# Tuning a minibinder against a bacterial methyltransferase domain

The starting design is a 65-residue minibinder that lays two helices and neighbouring loops against its target, a bacterial protein containing a methylated-DNA-[protein]-cysteine S-methyltransferase DNA-binding domain.

Target: MMSKTWLEKYNNSKDPVVKTIDKPWLGFREGSKMLISSPAEIDDYIRKIPAGKTVTVEKLRKDLAIKHGADFTCPLTTGIFLRIVAEKSFEELNKDKIEVAPFWRIIDPGSKLASKLSFGPDFIVQMRKKSV

Starting design: MNEEKRKLLKIYLKHNPGQPSPEMLDEILENDAVEVEDIFDELGEMSGDDYEEILEKAEKEAEEN

A model of the two together, with the target as the first chain:
């Protein structure tokens, strides 16, 4: 009944796994390999983006697919996991934690994902202006 | 609660080319970090439909099939 917190979703996720798609999807043929990543893996990736730099979600998906020997990374779970990381990291910032995943470096403030964040996209704009 | 929504979502996926298969949905939902409502949101971004539009389409398709 009760909704899980963002931290609970983060902690309850499974390890990344590669699955085989059973029909053509996103320009990939049946039998192509699809990565379902994890919030923790995406968090780790984001922490490696240097201050003052940005990376697209598409590049993250490509890099993670290559890491796992997959043909692509699932866009559905990537969006879901990115939100989990962003919301959890924002809660950590509110508790004065110094080192959080710098999600503003990957989430475009003009994206639909940014519009769904509980704190709104303006936070991303401001953090990007600070070159942090 | 989620079983009915999961069934409707599978019907939607079965009748909407360009979306993942119902079987792929089951693979995605094996992860406890993923909820059925999250899938509705993400599919809405891909199709331009919101949660309730997707649900209405699934119900209509279930009645027609």
């Amino acid at each position: 009944m009760m909704s899980k917190t963002w931290l609970e979703k983060y902690n309850n996720s499974k390890d990344p796994v590669v699955k085989t798609i059973d029909k053509p999807w996103l320009g990939f043929r049946e039998g192509s390999k699809m990565l379902i990543s994890s919030p923790a893996e995406i968090d780790d990736y984001i922490r490696k983006i240097p201050a003052g730099k940005t990376v697209t979600v598409e590049k993250l998906r490509k890099d993670l697919a290559i890491k796992h020997g997959a043909d692509f990374t699932c866009p559905l779970t990537t969006g879901i996991f990115l939100r989990i990381v962003a919301e959890k990291s924002f809660e950590e910032l509110n508790k004065d934690k110094i080192e959080v995943a710098p999600f503003w470096r990957i989430i475009d403030p003009g994206s639909k994902l940014a519009s769904k964040l509980s704190f709104g996209p303006d936070f991303i704009v401001q953090m990007r202006k600070k070159s942090v | 609660m989620n079983e009915e929504k999961r069934k409707l979502l599978k019907i939607y996926l079965k009748h909407n080319p360009g979306q993942p298969s119902p079987e792929m949905l089951d693979e995605i939902l094996e992860n406890d970090a993923v909820e059925v409502e999250d899938i509705f949101d993400e599919l809405g971004e891909m199709s331009g439909d919101d949660y309730e539009e997707i649900l209405e389409k699934a119900e209509k398709e279930a009645e027609e099939n």

The binder's loop at positions 18–21 hydrogen-bonds to target Lys23 and Trp25. Its second helix runs past target Lys19 and Ile21, and its third covers target Leu76 and Ile80, forming salt bridges to target Lys116.

All structures and binding changes here come from a model's predictions, not from measurement. Each step mutates the template, the best binder so far.

## Step 1

Q: What does Ser21Thr + Glu45Tyr do?

A: Predicted binding is essentially unchanged, so the template stays. Binder position 21 loses its hydrogen bond to target Asp22, and Tyr45 rests against target Lys116 in place of a salt bridge. Neither polar contact seems indispensable.

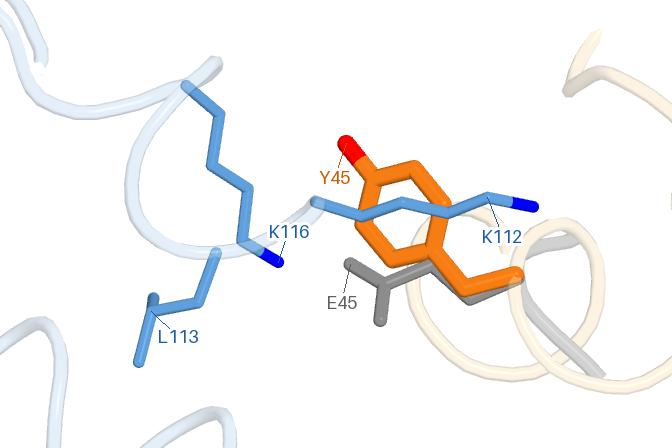
Glu45Tyr beside target Lys112 and Lys116, with the old side chain gray, the new one orange and target residues blue. Only one of the repeated predictions is pictured each time, with dashes for its possible hydrogen bonds; a bond that most other predictions lack is treated as absent in the text.

## Step 2

Q: How does Val34Leu + Glu42Asp fare?

A: It comes out behind in the prediction. In the binder's middle loop, Leu34 adds contact with target Ile80. The shorter Asp42 keeps the salt bridge to target Lys116 but loses Gly79 and Ile80, suggesting that glutamate's length matters. Binder Glu45 also loses its salt bridge.

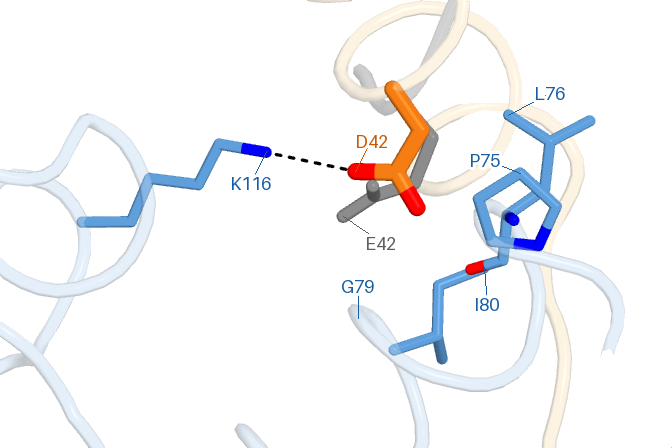
Glu42Asp with target Leu76, Gly79, Ile80 and Lys116.

## Step 3

Q: What about Glu30Met + Asp32Asn + Glu42Asp?

A: Predicted binding is sharply reduced. The model cannot place this variant reliably, so its contacts are unknown. Removing acids near target Lys4, Lys14 and Lys19 may contribute, as may shortening binder residue 42.

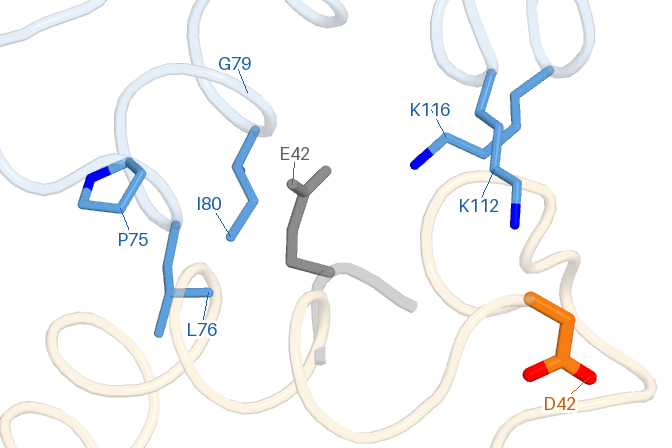
Glu42Asp near target Leu76, Ile80 and Lys116, with the variant overlaid on the earlier design's pose.

## Step 4

Q: Where does Gln19Glu + Asp32Pro land?

A: Ahead in the prediction, and it becomes the template. Binder Glu19 keeps the backbone hydrogen bond to target Lys23 and brings negative charge near it. Pro32 trades a backbone bond to target Lys4 for packing against Lys14. Its ring may steady the binder loop, where Asn31 gains hydrogen bonds to target Ser13 and Lys14.

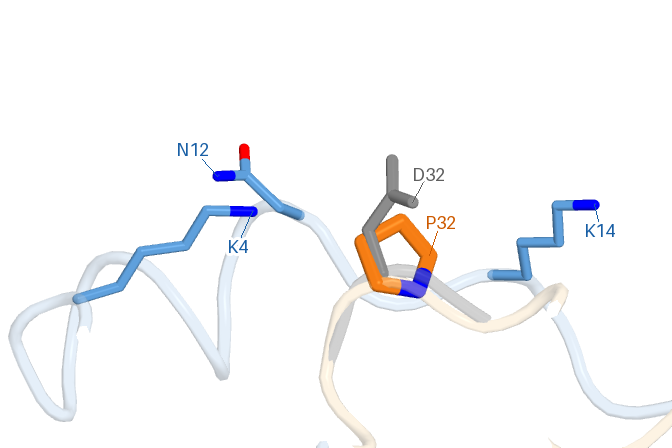
Asp32Pro with target Lys4, Asn12 and Lys14.

## Step 5

Q: What follows from Glu19Met + Ser21Ala?

A: Predicted binding holds about level, and the template stands. Binder Met19 retains the backbone bond to target Lys23, while Ala21 gives up the hydrogen bond to target Asp22. Evidently neither the acid nor the hydroxyl is strictly required.

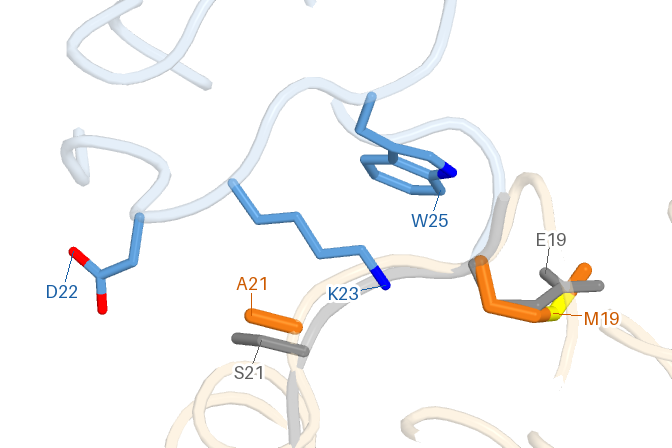
Ser21Ala and Glu19Met near target Asp22, Lys23 and Trp25.

## Step 6

Q: How does Glu19Asp + Glu42Met compare?

A: Predicted binding is reduced. Binder Asp19 keeps its backbone bond. Met42 still covers target Leu76, Gly79 and Ile80 but cannot form the salt bridge to Lys116. With step 2, this hints that position 42 needs both reach and charge.

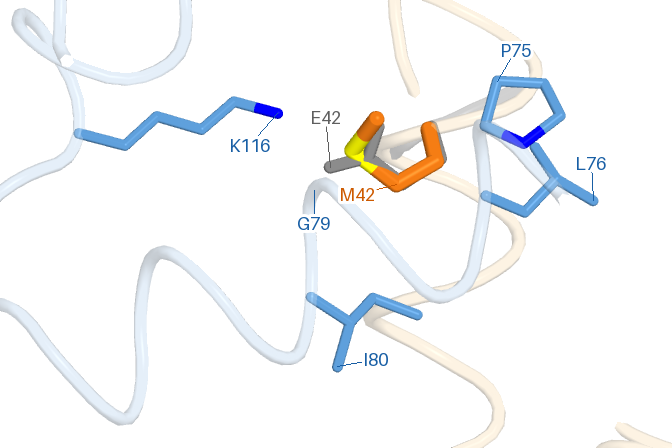
Glu42Met with target Leu76, Gly79, Ile80 and Lys116.

## Step 7

Q: What happens with Asn2Asp + Leu13Val + Leu43Ile?

A: Predicted binding is improved, and all three enter the template. Binder Asp2 and Val13 make no lasting target contact, while Ile43 sits against target Leu76 as leucine did. Binder Gly18 regains a backbone bond to target Trp25, but Asn31 loses its bond to target Ser13. The contacts leave the gain unexplained.

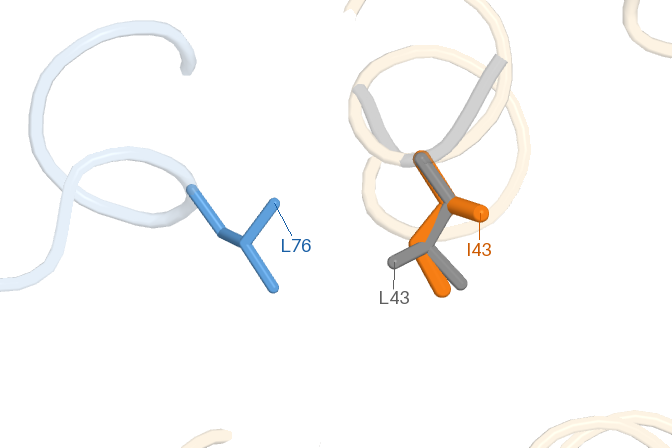
Leu43Ile beside target Leu76.

## Step 8

Q: What is the effect of Ile28His + Glu42Asp?

A: The variant falls far behind in the prediction. On the binder's second helix, Ile28 touched target Thr77; His28 also meets Met34, Ile36 and Cys74, largely nonpolar company that may suit a polar ring poorly. Binder Asp42 again loses target Gly79 and Ile80, and Ile43 slips off target Leu76.

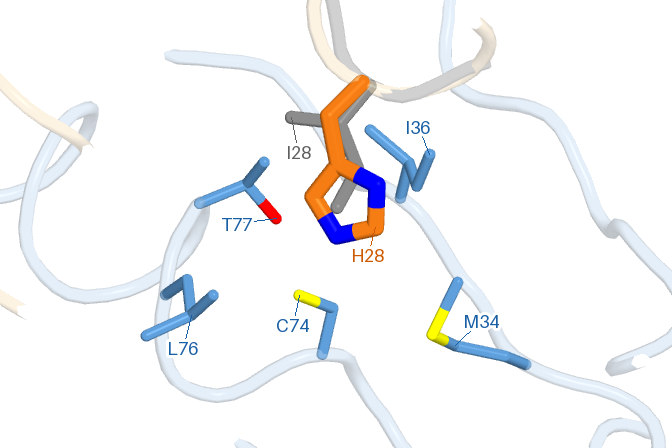
Ile28His among target Met34, Ile36, Cys74 and Thr77.

## Step 9

Q: And Glu23Gln + Glu27Ile?

A: Predicted binding barely moves, so neither is kept. Binder Gln23 removes a like-charge pairing with target Asp22, and Ile27 lies against target Lys19 as glutamate did. That repulsion may cost little.

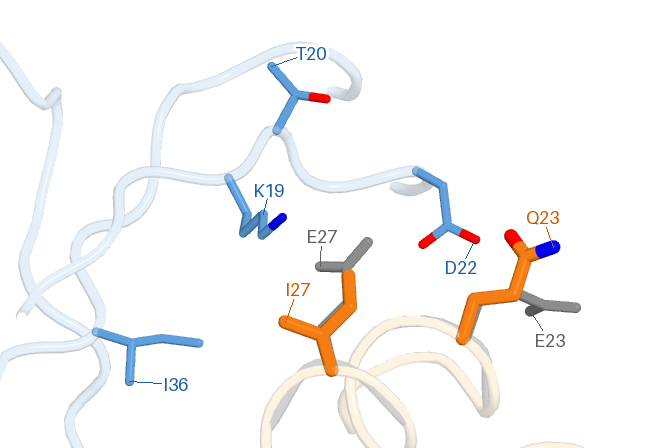
Glu27Ile and Glu23Gln near target Lys19 and Asp22.

## Step 10

Q: What comes of Gly18Asp + Ile39Val?

A: It comes out ahead in the prediction and becomes the template. Binder Asp18 keeps the backbone bond to target Trp25, and Val39, like isoleucine, only grazes target Leu76 and Ile80. Binder Met24 gains contact with target Trp25, and Ile28 with target Cys74. Replacing a flexible glycine might settle the loop, though neither mutation is tested alone.

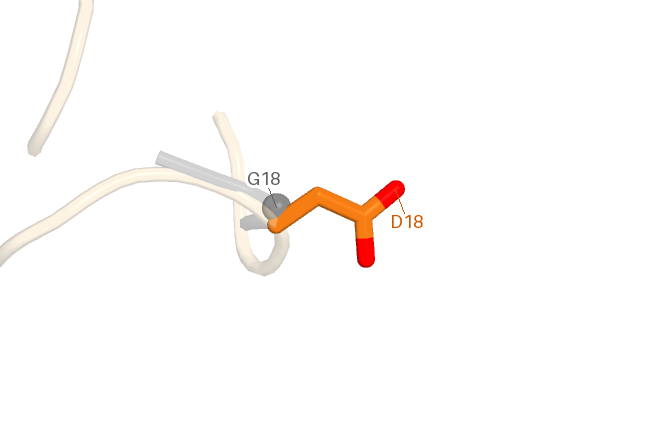
Gly18Asp, with no target residue near enough to draw.

## Step 11

Q: How does Ser21Tyr + Glu35Tyr turn out?

A: Predicted binding is greatly reduced. Binder Tyr21 spreads across target Ile21, Asp22 and Lys23, while Pro17 and Glu19 lose their backbone bonds to that lysine. The bulky ring may displace the loop. Binder Tyr35 still touches target Lys9, but without a complementary charge.

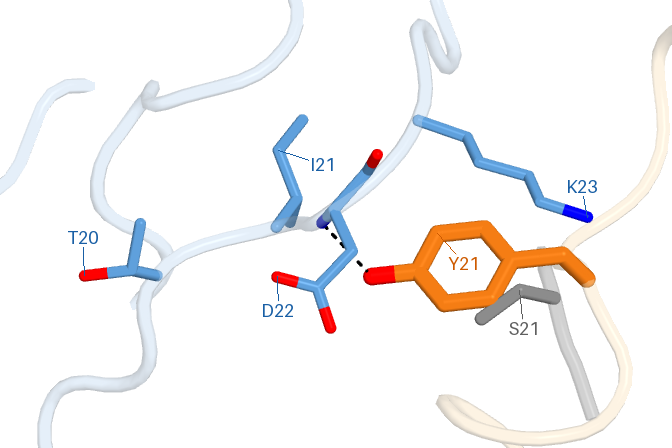
Ser21Tyr against target Ile21, Asp22 and Lys23.

## Step 12

Q: What does Pro20Leu + Glu23Arg bring?

A: Predicted binding is about the same, and the template remains. Binder Leu20 reaches target Leu76 as well as Trp25, and Arg23 rests against target Asp22 without a salt bridge. Lost contacts, including binder Pro17's bond to target Lys23, may offset any benefit.

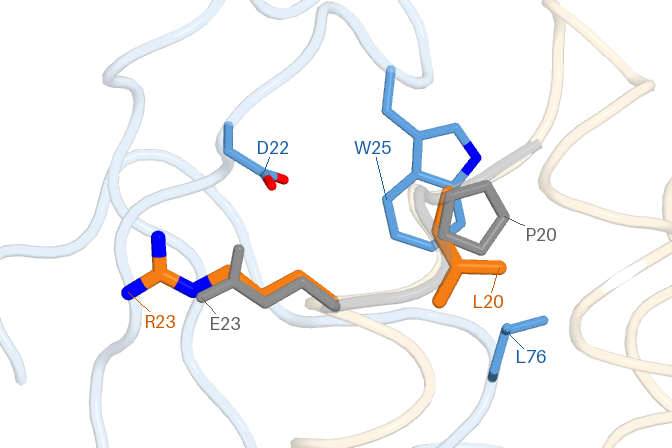
Pro20Leu and Glu23Arg with target Asp22, Trp25 and Leu76.

## Step 13

Q: How does Glu19Arg + Glu35Phe perform?

A: It ends up far behind in the prediction. Binder Arg19 keeps the backbone bond but puts positive charge near target Lys23, and Pro17 loses its bond there. Binder Phe35 stays against target Lys9. Replacing acids beside both lysines plausibly weakens the electrostatic fit.

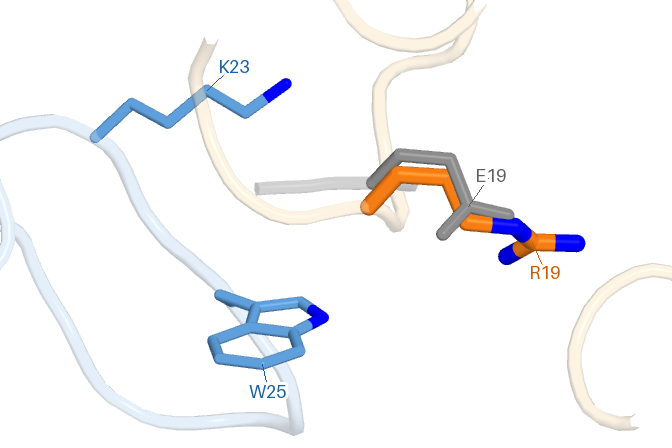
Glu19Arg near target Lys23 and Trp25.

## Step 14

Q: What about Val13Glu + Asn16His + Glu19Gln?

A: Predicted binding is strongly reduced. Binder positions 13 and 16 only brush target Lys23, before and after, and Gln19 keeps its backbone bond. Binder Ile28 loses target Cys74, but the contacts hardly explain so large a drop. Lost charge at 19 seems insufficient too, since methionine was tolerated.

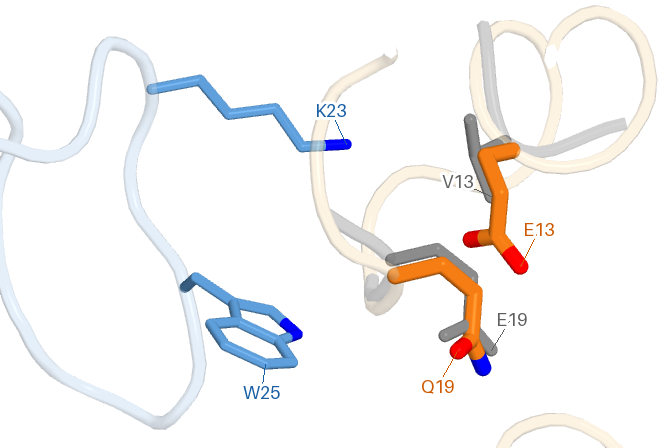
Glu19Gln and Val13Glu near target Lys23 and Trp25.

## Step 15

Q: Where does Glu30Ala + Glu45Asp + Ser47Arg leave things?

A: Predicted binding is roughly unchanged, and none is adopted. Binder Ala30 gives up a salt bridge to target Lys14, Asp45 preserves the one to target Lys116, and position 47 stays clear of the interface. A shorter acid appears acceptable at 45.

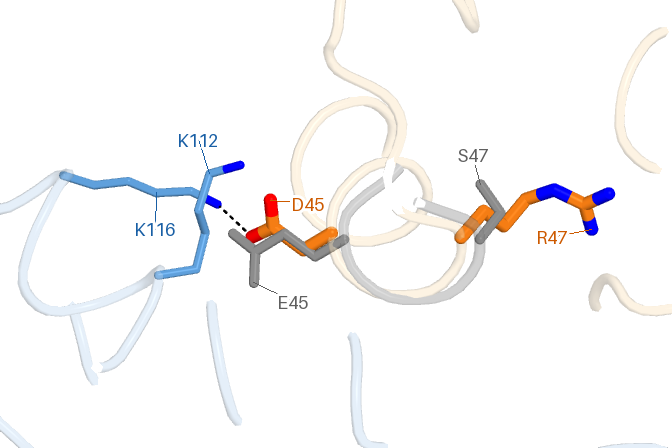
Glu45Asp and Ser47Arg with target Lys112 and Lys116.

## Step 16

Q: What results from Glu19Trp + Asn31Trp + Met46Ile?

A: The prediction puts it far behind. Binder Trp19 adds contact with target Leu76, while Ile46 leaves that leucine for target Pro75. Binder Trp31 reaches target Val17, Lys19 and Ile36 but loses asparagine's hydrogen bond to the Lys14 backbone. The extra bulk may disturb both binder loops.

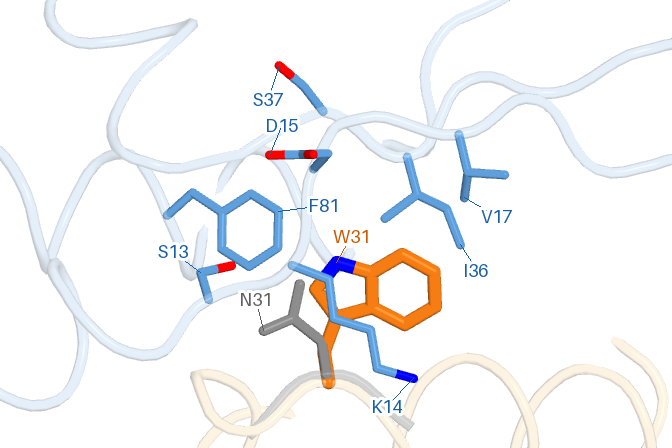
Asn31Trp among target Lys14, Val17, Ile36 and Phe81.

## The resulting design

The best design is the template from step 10, carrying Asn2Asp + Leu13Val + Gly18Asp + Gln19Glu + Asp32Pro + Ile39Val + Leu43Ile. It comes out far ahead of the start in the prediction, with a confidently modelled interface.

Final design: MDEEKRKLLKIYVKHNPDEPSPEMLDEILENPAVEVEDVFDEIGEMSGDDYEEILEKAEKEAEEN

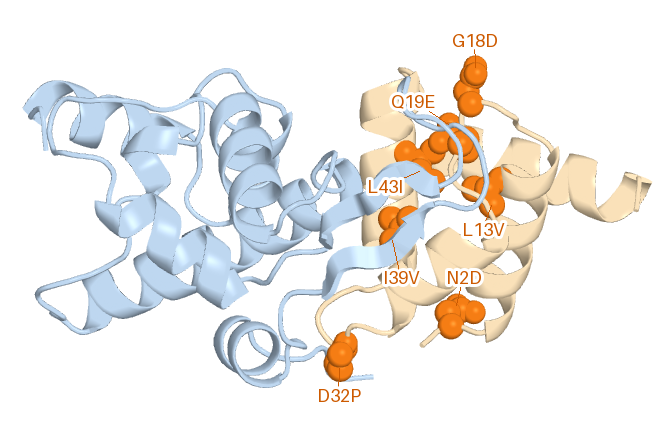
The whole final complex, with the target pale blue, the binder pale orange and side chains that differ from the start as orange spheres.

## What this target wants

Because mutations always came in groups, single-position preferences are inferences. The predictions favor a binder loop at 17–21 whose backbone bonds to target Lys23 and Trp25, with Asp18, Glu19 and a small residue at 21. In the middle loop, they favor Asn31 and Pro32 against target Lys14, and Glu35 beside target Lys9.

Nonpolar binder residues carry much of the packing: Met24 on target Ile21 and Trp25, Ile28 on target Cys74 and Thr77, Val34 on target Phe81, and Ile43 and Met46 on target Leu76. Binder position 42 appears to need glutamate, which both covers target Ile80 and pairs with Lys116. Binder positions 23, 27 and 45 look more forgiving.

The predictions disfavor variants that shorten or neutralize binder Glu42, put histidine at 28 or arginine at 19, or add aromatic bulk at 19, 21, 31 or 35.